The starting design is a 65-residue minibinder that finds no well-defined position on its target, a bacterial transcriptional activator domain-containing protein from Actinomycetota. All structures and binding effects described here are computed predictions, not laboratory measurements.

Target sequence: MYSRPPEHGPESAYELFARGTRLLREGHQHQAALLLSRAKLLEPEKASIREALGRALFMSGRVGPARREFAKAVQLDPANDYAHFALALACERTGERGRALGHLRLAVAMRPGVDDYEAALARLAG

Starting binder sequence: DEEEEEELLKEIIGAIRKIRKLKEPAKNSKNGFKLEKLLKKLVSRLKELVKEWFEIEDEEDDEDE

Modelled complex:
Amino acid sequence: MYSRPPEHGPESAYELFARGTRLLREGHQHQAALLLSRAKLLEPEKASIREALGRALFMSGRVGPARREFAKAVQLDPANDYAHFALALACERTGERGRALGHLRLAVAMRPGVDDYEAALARLAG
Amino acid sequence: DEEEEEELLKEIIGAIRKIRKLKEPAKNSKNGFKLEKLLKKLVSRLKELVKEWFEIEDEEDDEDE
């Protein structure tokens, strides 16, 4: 067990983002959402932070708020295939099937051959 | 109206494919500045098209009175 020296200043958005995404991998989605919300306050126009926060919210069952964060992530970086995929899953959960299909088509166009994207598209298209 | 959404979606997909092609070329950085300028313009267009497709509007700005 080791301790870190006192911080020279407040945590950066990147440090909060890195800790938050690690917490997500460890299944601590509620703590991740807290850190990622603080990262968002520091850098509100970082698409990666919005995407990670959306994931934390989605895994917490807060699908409406997750959809809004994923939508903003797409606005900020419209060429991010994963953000479109994540938004589509959230749209599916909120009953917005048409939007979900559209975003899945975009994710597949951006990165063809990703099994998860194509499986989701096939499932929703029918 | 569904036709309009489908045409917009096709336009967005086309823009995505152009961006991917521009990022694929190359190792050859001699045209990098011109390529980066063109890519920036296409990314800007993609952002506008996605906003249009979302029908995302700033509802706080729509005060009727």

What happens when the binder takes V50L in its second helix and E63A in a loop?

Predicted binding is greatly improved, and both mutations are carried forward in the best design so far. The binder now settles into a defined position, with Leu50 against the target's Leu106, while Ala63 makes no lasting contact. Leucine reaches farther than valine and may fill a hydrophobic gap, but the mutations arrive together, so neither can take the credit alone.

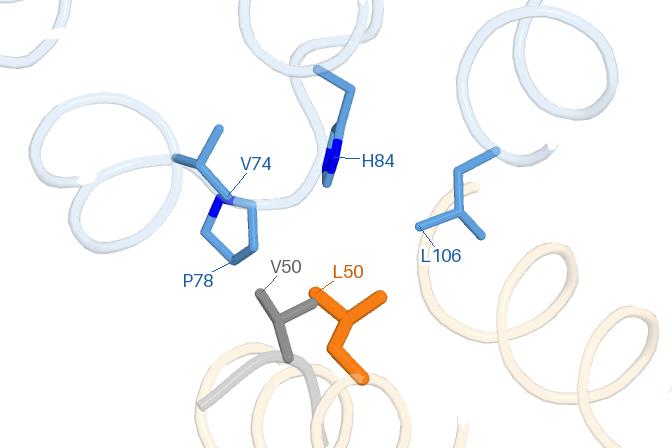
V50L is shown with the old side chain in gray, the new one in orange, and target residues Val74, Pro78, His84 and Leu106 in blue. Only one of the repeated predictions is pictured each time, with dashes for its possible hydrogen bonds; the text counts only contacts that most of the models share.

How does a mutant with L9Y and R20I, both in the first helix, compare?

Its predicted binding is reduced, so neither mutation is kept. Binder position 9 trades the target's Ala109 for Arg105 and Leu106. The binder's Arg20 forms a salt bridge with target Asp81 and hydrogen bonds to the backbone of target Ala79 and Met110, whereas isoleucine only grazes Ala79. Losing these polar links is a plausible cost, though the tyrosine may also contribute.

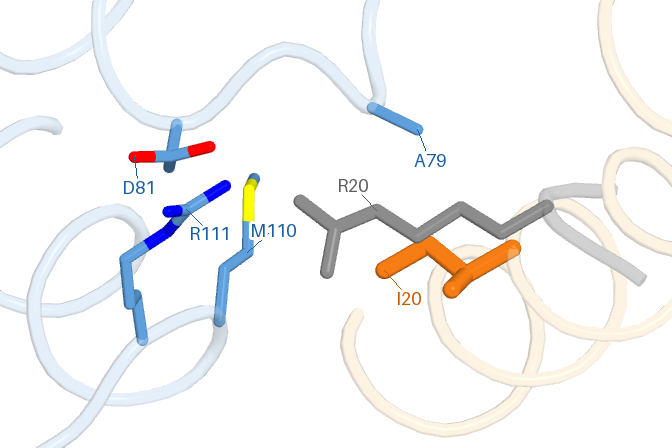
R20I is shown with target residues Ala79, Asp81, Met110 and Arg111.

What comes of replacing an acidic residue in each helix, with E5L and D61Y?

Predicted binding is reduced, and the pair is dropped. Binder Glu5 forms a salt bridge with target Arg105, which uncharged leucine cannot do. Binder Asp61 rests against target Gly98, while the tyrosine only brushes target Lys72 and Gln75. The binder also shifts, separating its Arg20 from target Asp81. Either mutation could be responsible.

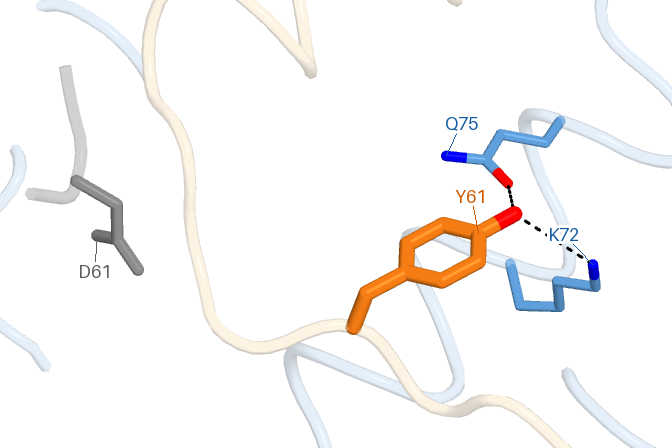
D61Y is shown with target Lys72 and Gln75, with the old binder laid onto the new pose.

And if position 61 changes alone, as D61E?

Predicted binding is essentially unchanged, and the best design so far keeps its aspartate. Glutamate carries the same charge on a longer side chain and gives up the contact with target Gly98, which suggests that this contact contributes little.

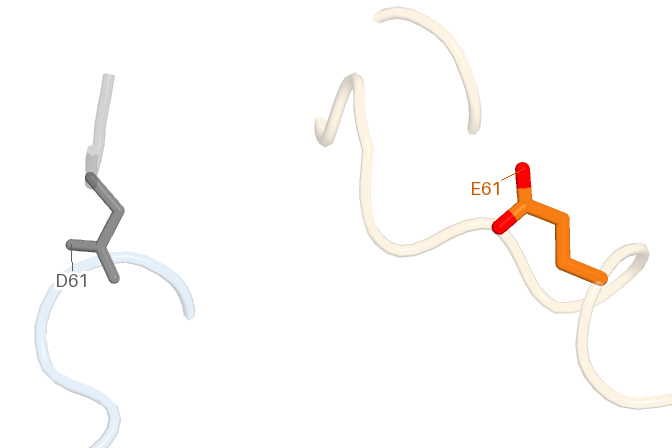
D61E is shown with the old binder laid onto the new pose and no target residue close enough to draw.

What does W53Y, an aromatic exchange in the second helix, do?

It leaves predicted binding greatly reduced, so tryptophan stays. The binder's Trp53 lies against target Arg105 and Leu106 and hydrogen bonds to the backbone of target Gly102. With tyrosine, the binder cannot be placed reliably. Tyrosine can also donate a hydrogen bond, but its smaller ring and differently placed donor may not suit this site.

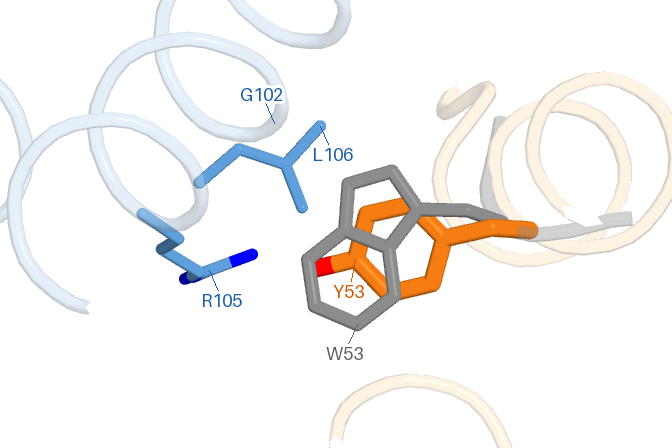
W53Y is shown with target residues Gly102, Arg105 and Leu106.

How does the neighboring mutation F54M fare?

Predicted binding is reduced, and the mutant is set aside. Binder Phe54 nestles among target Arg99, Gly102, His103 and Leu106, and methionine retains only His103. The binder moves as well, with its Glu6 replacing Glu5 as a partner of target Arg105. A broad, rigid ring probably seats the helix better than a flexible chain does.

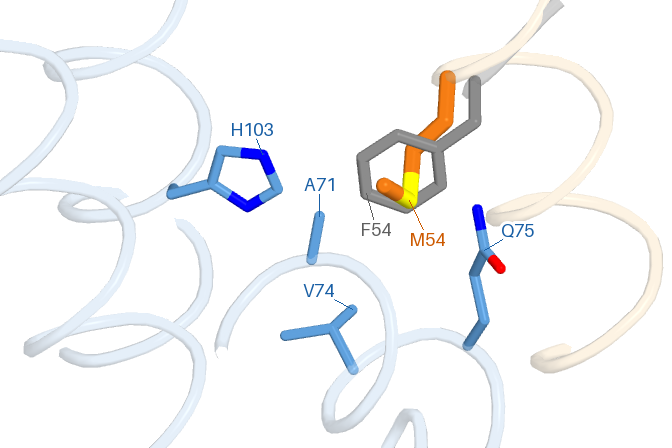
F54M is shown with target Ala71, Val74, Gln75 and His103, with the old binder laid onto the new pose.

What is the effect of I16L in the first helix?

Predicted binding is sharply reduced, and leucine is not adopted. Binder Ile16 sits against target Ala79 and Met110, whereas the mutant has no dependable binding position. The two side chains match in size and are similarly hydrophobic, so shape is the likely issue: leucine branches farther from the backbone and may put bulk where there is little room.

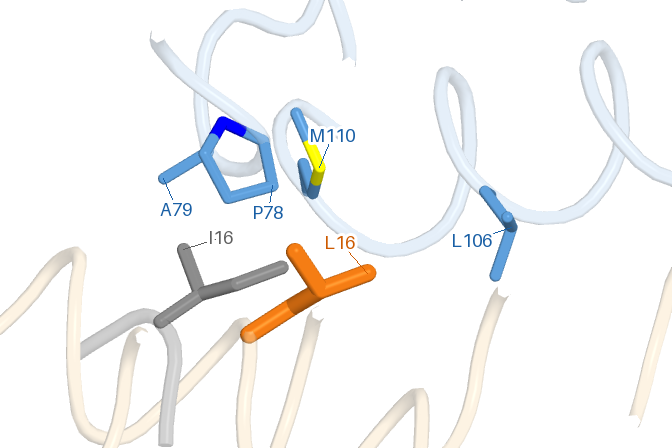
I16L is shown with target residues Pro78, Ala79, Leu106 and Met110.

What follows when R20A shortens a first-helix arginine to alanine?

The result is reduced predicted binding, so arginine remains. Alanine makes no lasting contact, giving up the salt bridge to target Asp81 and the hydrogen bonds to the target backbone. Nearby, binder Lys23, Val43 and Leu46 lose hold of target Asp77, Pro78 and Ala79, respectively. The arginine seems to secure this region despite lying near the target's similarly charged Arg111.

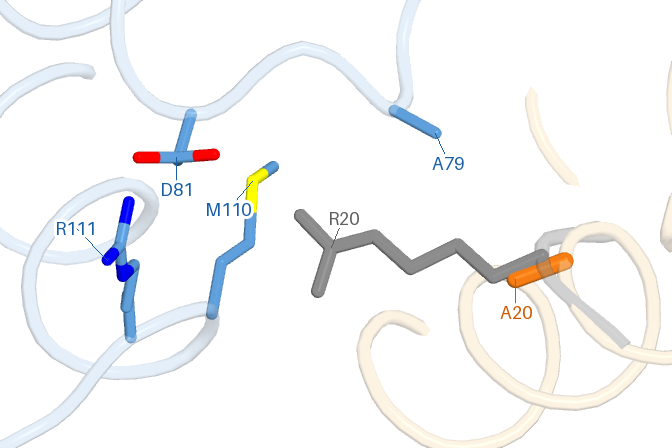
R20A is shown with target residues Ala79, Asp81, Met110 and Arg111.

What about a branched hydrophobic residue there, with R20V?

Predicted binding is reduced here too, and valine is not kept. It replaces none of the arginine's contacts, and binder Leu46 again parts from target Ala79. The isoleucine, alanine and valine mutants all fit the idea that this position needs reach, positive charge and hydrogen bond donors.

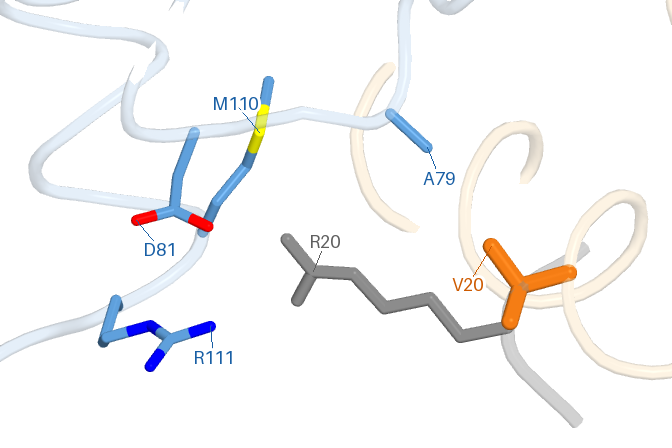
R20V is shown with target residues Ala79, Asp81, Met110 and Arg111.

How does the design respond to K47F in the second helix?

Its predicted binding is greatly reduced, and the mutation is discarded. Binder Lys47 lies along target Pro78 and hydrogen bonds to the backbone of target Gln75. With phenylalanine, no convincing arrangement of the complex emerges. The ring cannot make that bond and may be too bulky for the site, but this mutant alone cannot separate those effects.

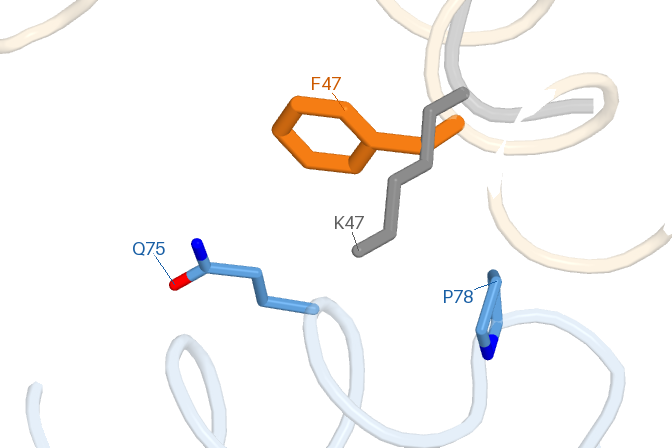
K47F is shown with target residues Gln75 and Pro78.

What does E5S, early in the first helix, change?

Predicted binding is reduced, so glutamate stays. Short, neutral serine only skims target Arg105, where binder Glu5 forms a salt bridge, and the bridge from binder Lys23 to target Asp77 also disappears. Together with the earlier mutant containing E5L, this suggests that a negative charge is useful here.

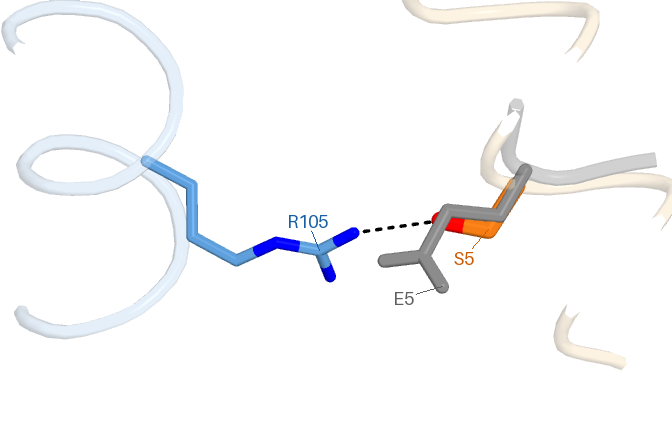
E5S is shown with target residue Arg105.

Where does L46I, in the second helix, leave the design?

It has reduced predicted binding, and leucine is retained. Binder Leu46 covers target Pro78 and Ala79, while isoleucine reaches only Pro78. The binder shifts, pulling its Lys47 from target Gln75 and Pro78 and its Leu50 from target Leu106. Branching next to the backbone appears to fit this target loop less well.

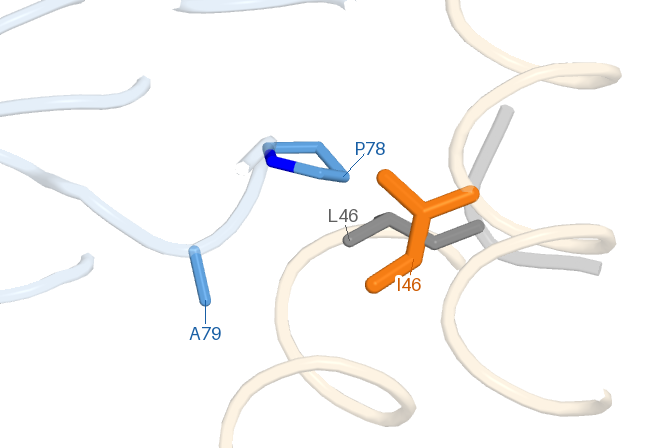
L46I is shown with target residues Pro78 and Ala79.

What happens with phenylalanine at position 53, in W53F?

Predicted binding is reduced, and the best design so far stands. Phenylalanine still touches target Gly102 and Leu106, but lacks tryptophan's hydrogen bond to the Gly102 backbone and its contact with target Arg105. Both aromatic replacements point to a preference for the larger ring with its own donor. The contacts do not explain why tyrosine costs more.

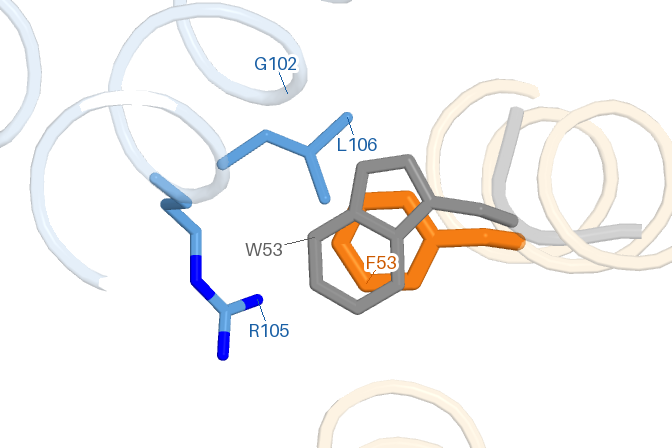
W53F is shown with target residues Gly102, Arg105 and Leu106.

How do L50Q and E60W, both in the second helix, work out together?

Predicted binding is greatly reduced, and neither is carried forward. Before the change, binder Leu50 meets target Leu106 and binder Glu60 forms a salt bridge with target Arg105. Afterward, the binder has no settled position. A polar amide at a hydrophobic contact could be responsible, as could a bulky neutral ring in place of a charge, or both.

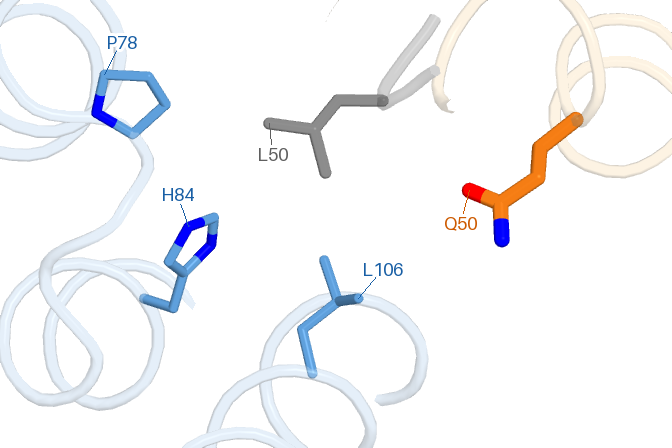
L50Q is shown with target Pro78, His84 and Leu106, with the mutant laid onto the earlier design's pose.

What happens with valine at position 16, in I16V?

Predicted binding is greatly improved, and this mutant becomes the best design so far. Valine keeps isoleucine's contacts with target Ala79 and Met110. Binder Ile19 now reaches Ala79 too, although binder Arg20 loses its hydrogen bond to that residue's backbone. Given the result with leucine, a compact side chain branched near the backbone may let the helix sit more snugly, though the contacts alone do not account for so large a gain.

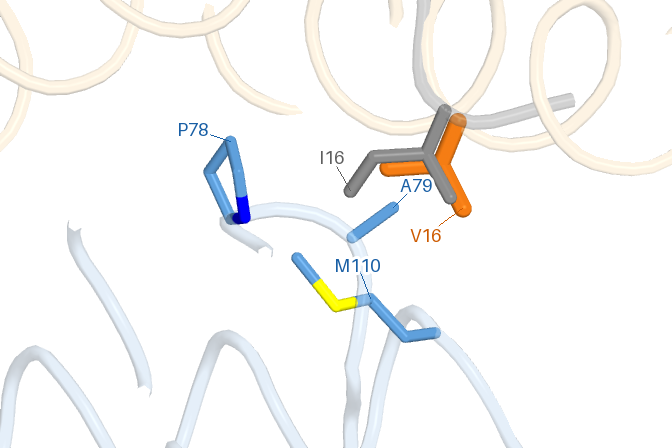
I16V is shown with target residues Pro78, Ala79 and Met110.

With Val16 in the binder, what does K47S do?

It leaves predicted binding about unchanged, and lysine is kept. Serine loses the hydrogen bond to the target's Gln75 backbone and makes only glancing contact with target Pro78. Those interactions therefore seem dispensable, at least in this design, and the earlier cost of K47F more likely reflects the ring's bulk.

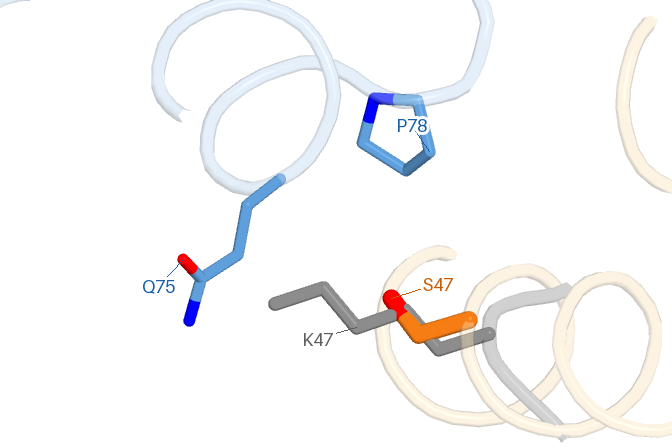
K47S is shown with target residues Gln75 and Pro78.

What results from combining L46W and F54Q in the second helix?

Predicted binding is greatly reduced, and both are dropped. The binder shifts so that its position 46 leaves target Pro78 and Ala79 for Gly102 and His103, part of the patch that binder Phe54 otherwise occupies. The glutamine finds no steady partner, and the salt bridge from binder Lys23 to target Asp77 breaks. Adding one ring while removing another may pull the helix out of register, but the separate effects are unknown.

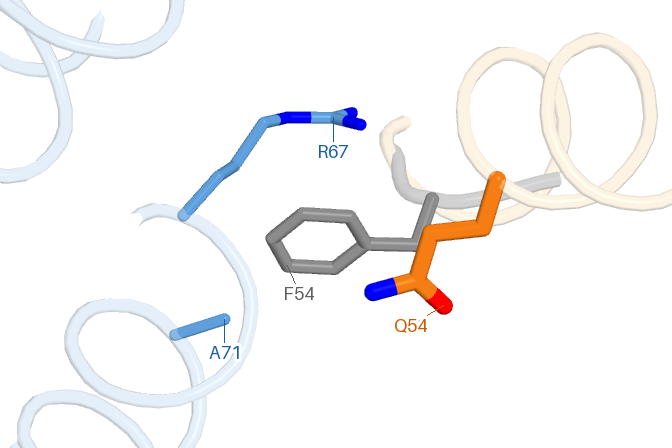
F54Q is shown with target Arg67 and Ala71, with the old binder laid onto the new pose.

Which design is best overall?

It is the one carrying I16V, V50L and E63A. Its predicted binding is greatly improved over the start, and its interface is modelled with confidence.

Final binder sequence: DEEEEEELLKEIIGAVRKIRKLKEPAKNSKNGFKLEKLLKKLVSRLKELLKEWFEIEDEEDDADE

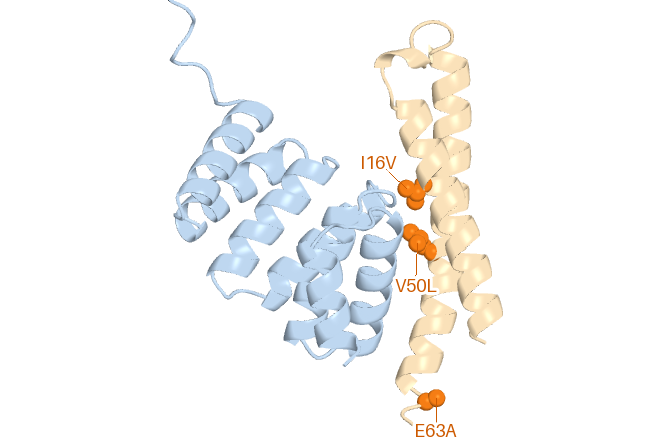
The whole final complex is shown with the target in pale blue, the binder in pale orange, and side chains that differ from the start as orange spheres.

What does this target want from a binder?

The predictions favor closely fitted hydrophobic side chains over the target's Pro78 and Ala79 loop and its helical face from Gly102 to Met110. The binder's first helix supplies Leu9, Ile12, Ile13, Val16 and Ile19, and its second supplies Val43, Leu46, Leu50, Trp53 and Phe54. Shape matters at each site: compact valine is preferred at 16, but leucine over isoleucine at 46. Position 53 favors tryptophan, which combines packing with a backbone hydrogen bond, and 54 favors phenylalanine. Leucine appears to suit 50, though that position is never changed alone.

Around this core, the predictions favor complementary charges, most clearly binder Arg20 facing target Asp81 and binder Glu5 facing target Arg105. Binder Lys23, Glu57 and Asp58 also pair with target Asp77, Arg105 and Arg99, respectively, but their importance is untested. The binder tolerates serine at 47 and glutamate at 61.

The predictions argue against leucine at 16, a bulky ring at 47, smaller rings at 53, a flexible chain at 54, and removing the charge at 5 or 20. On this surface, even an exchange between similar side chains can greatly change predicted binding.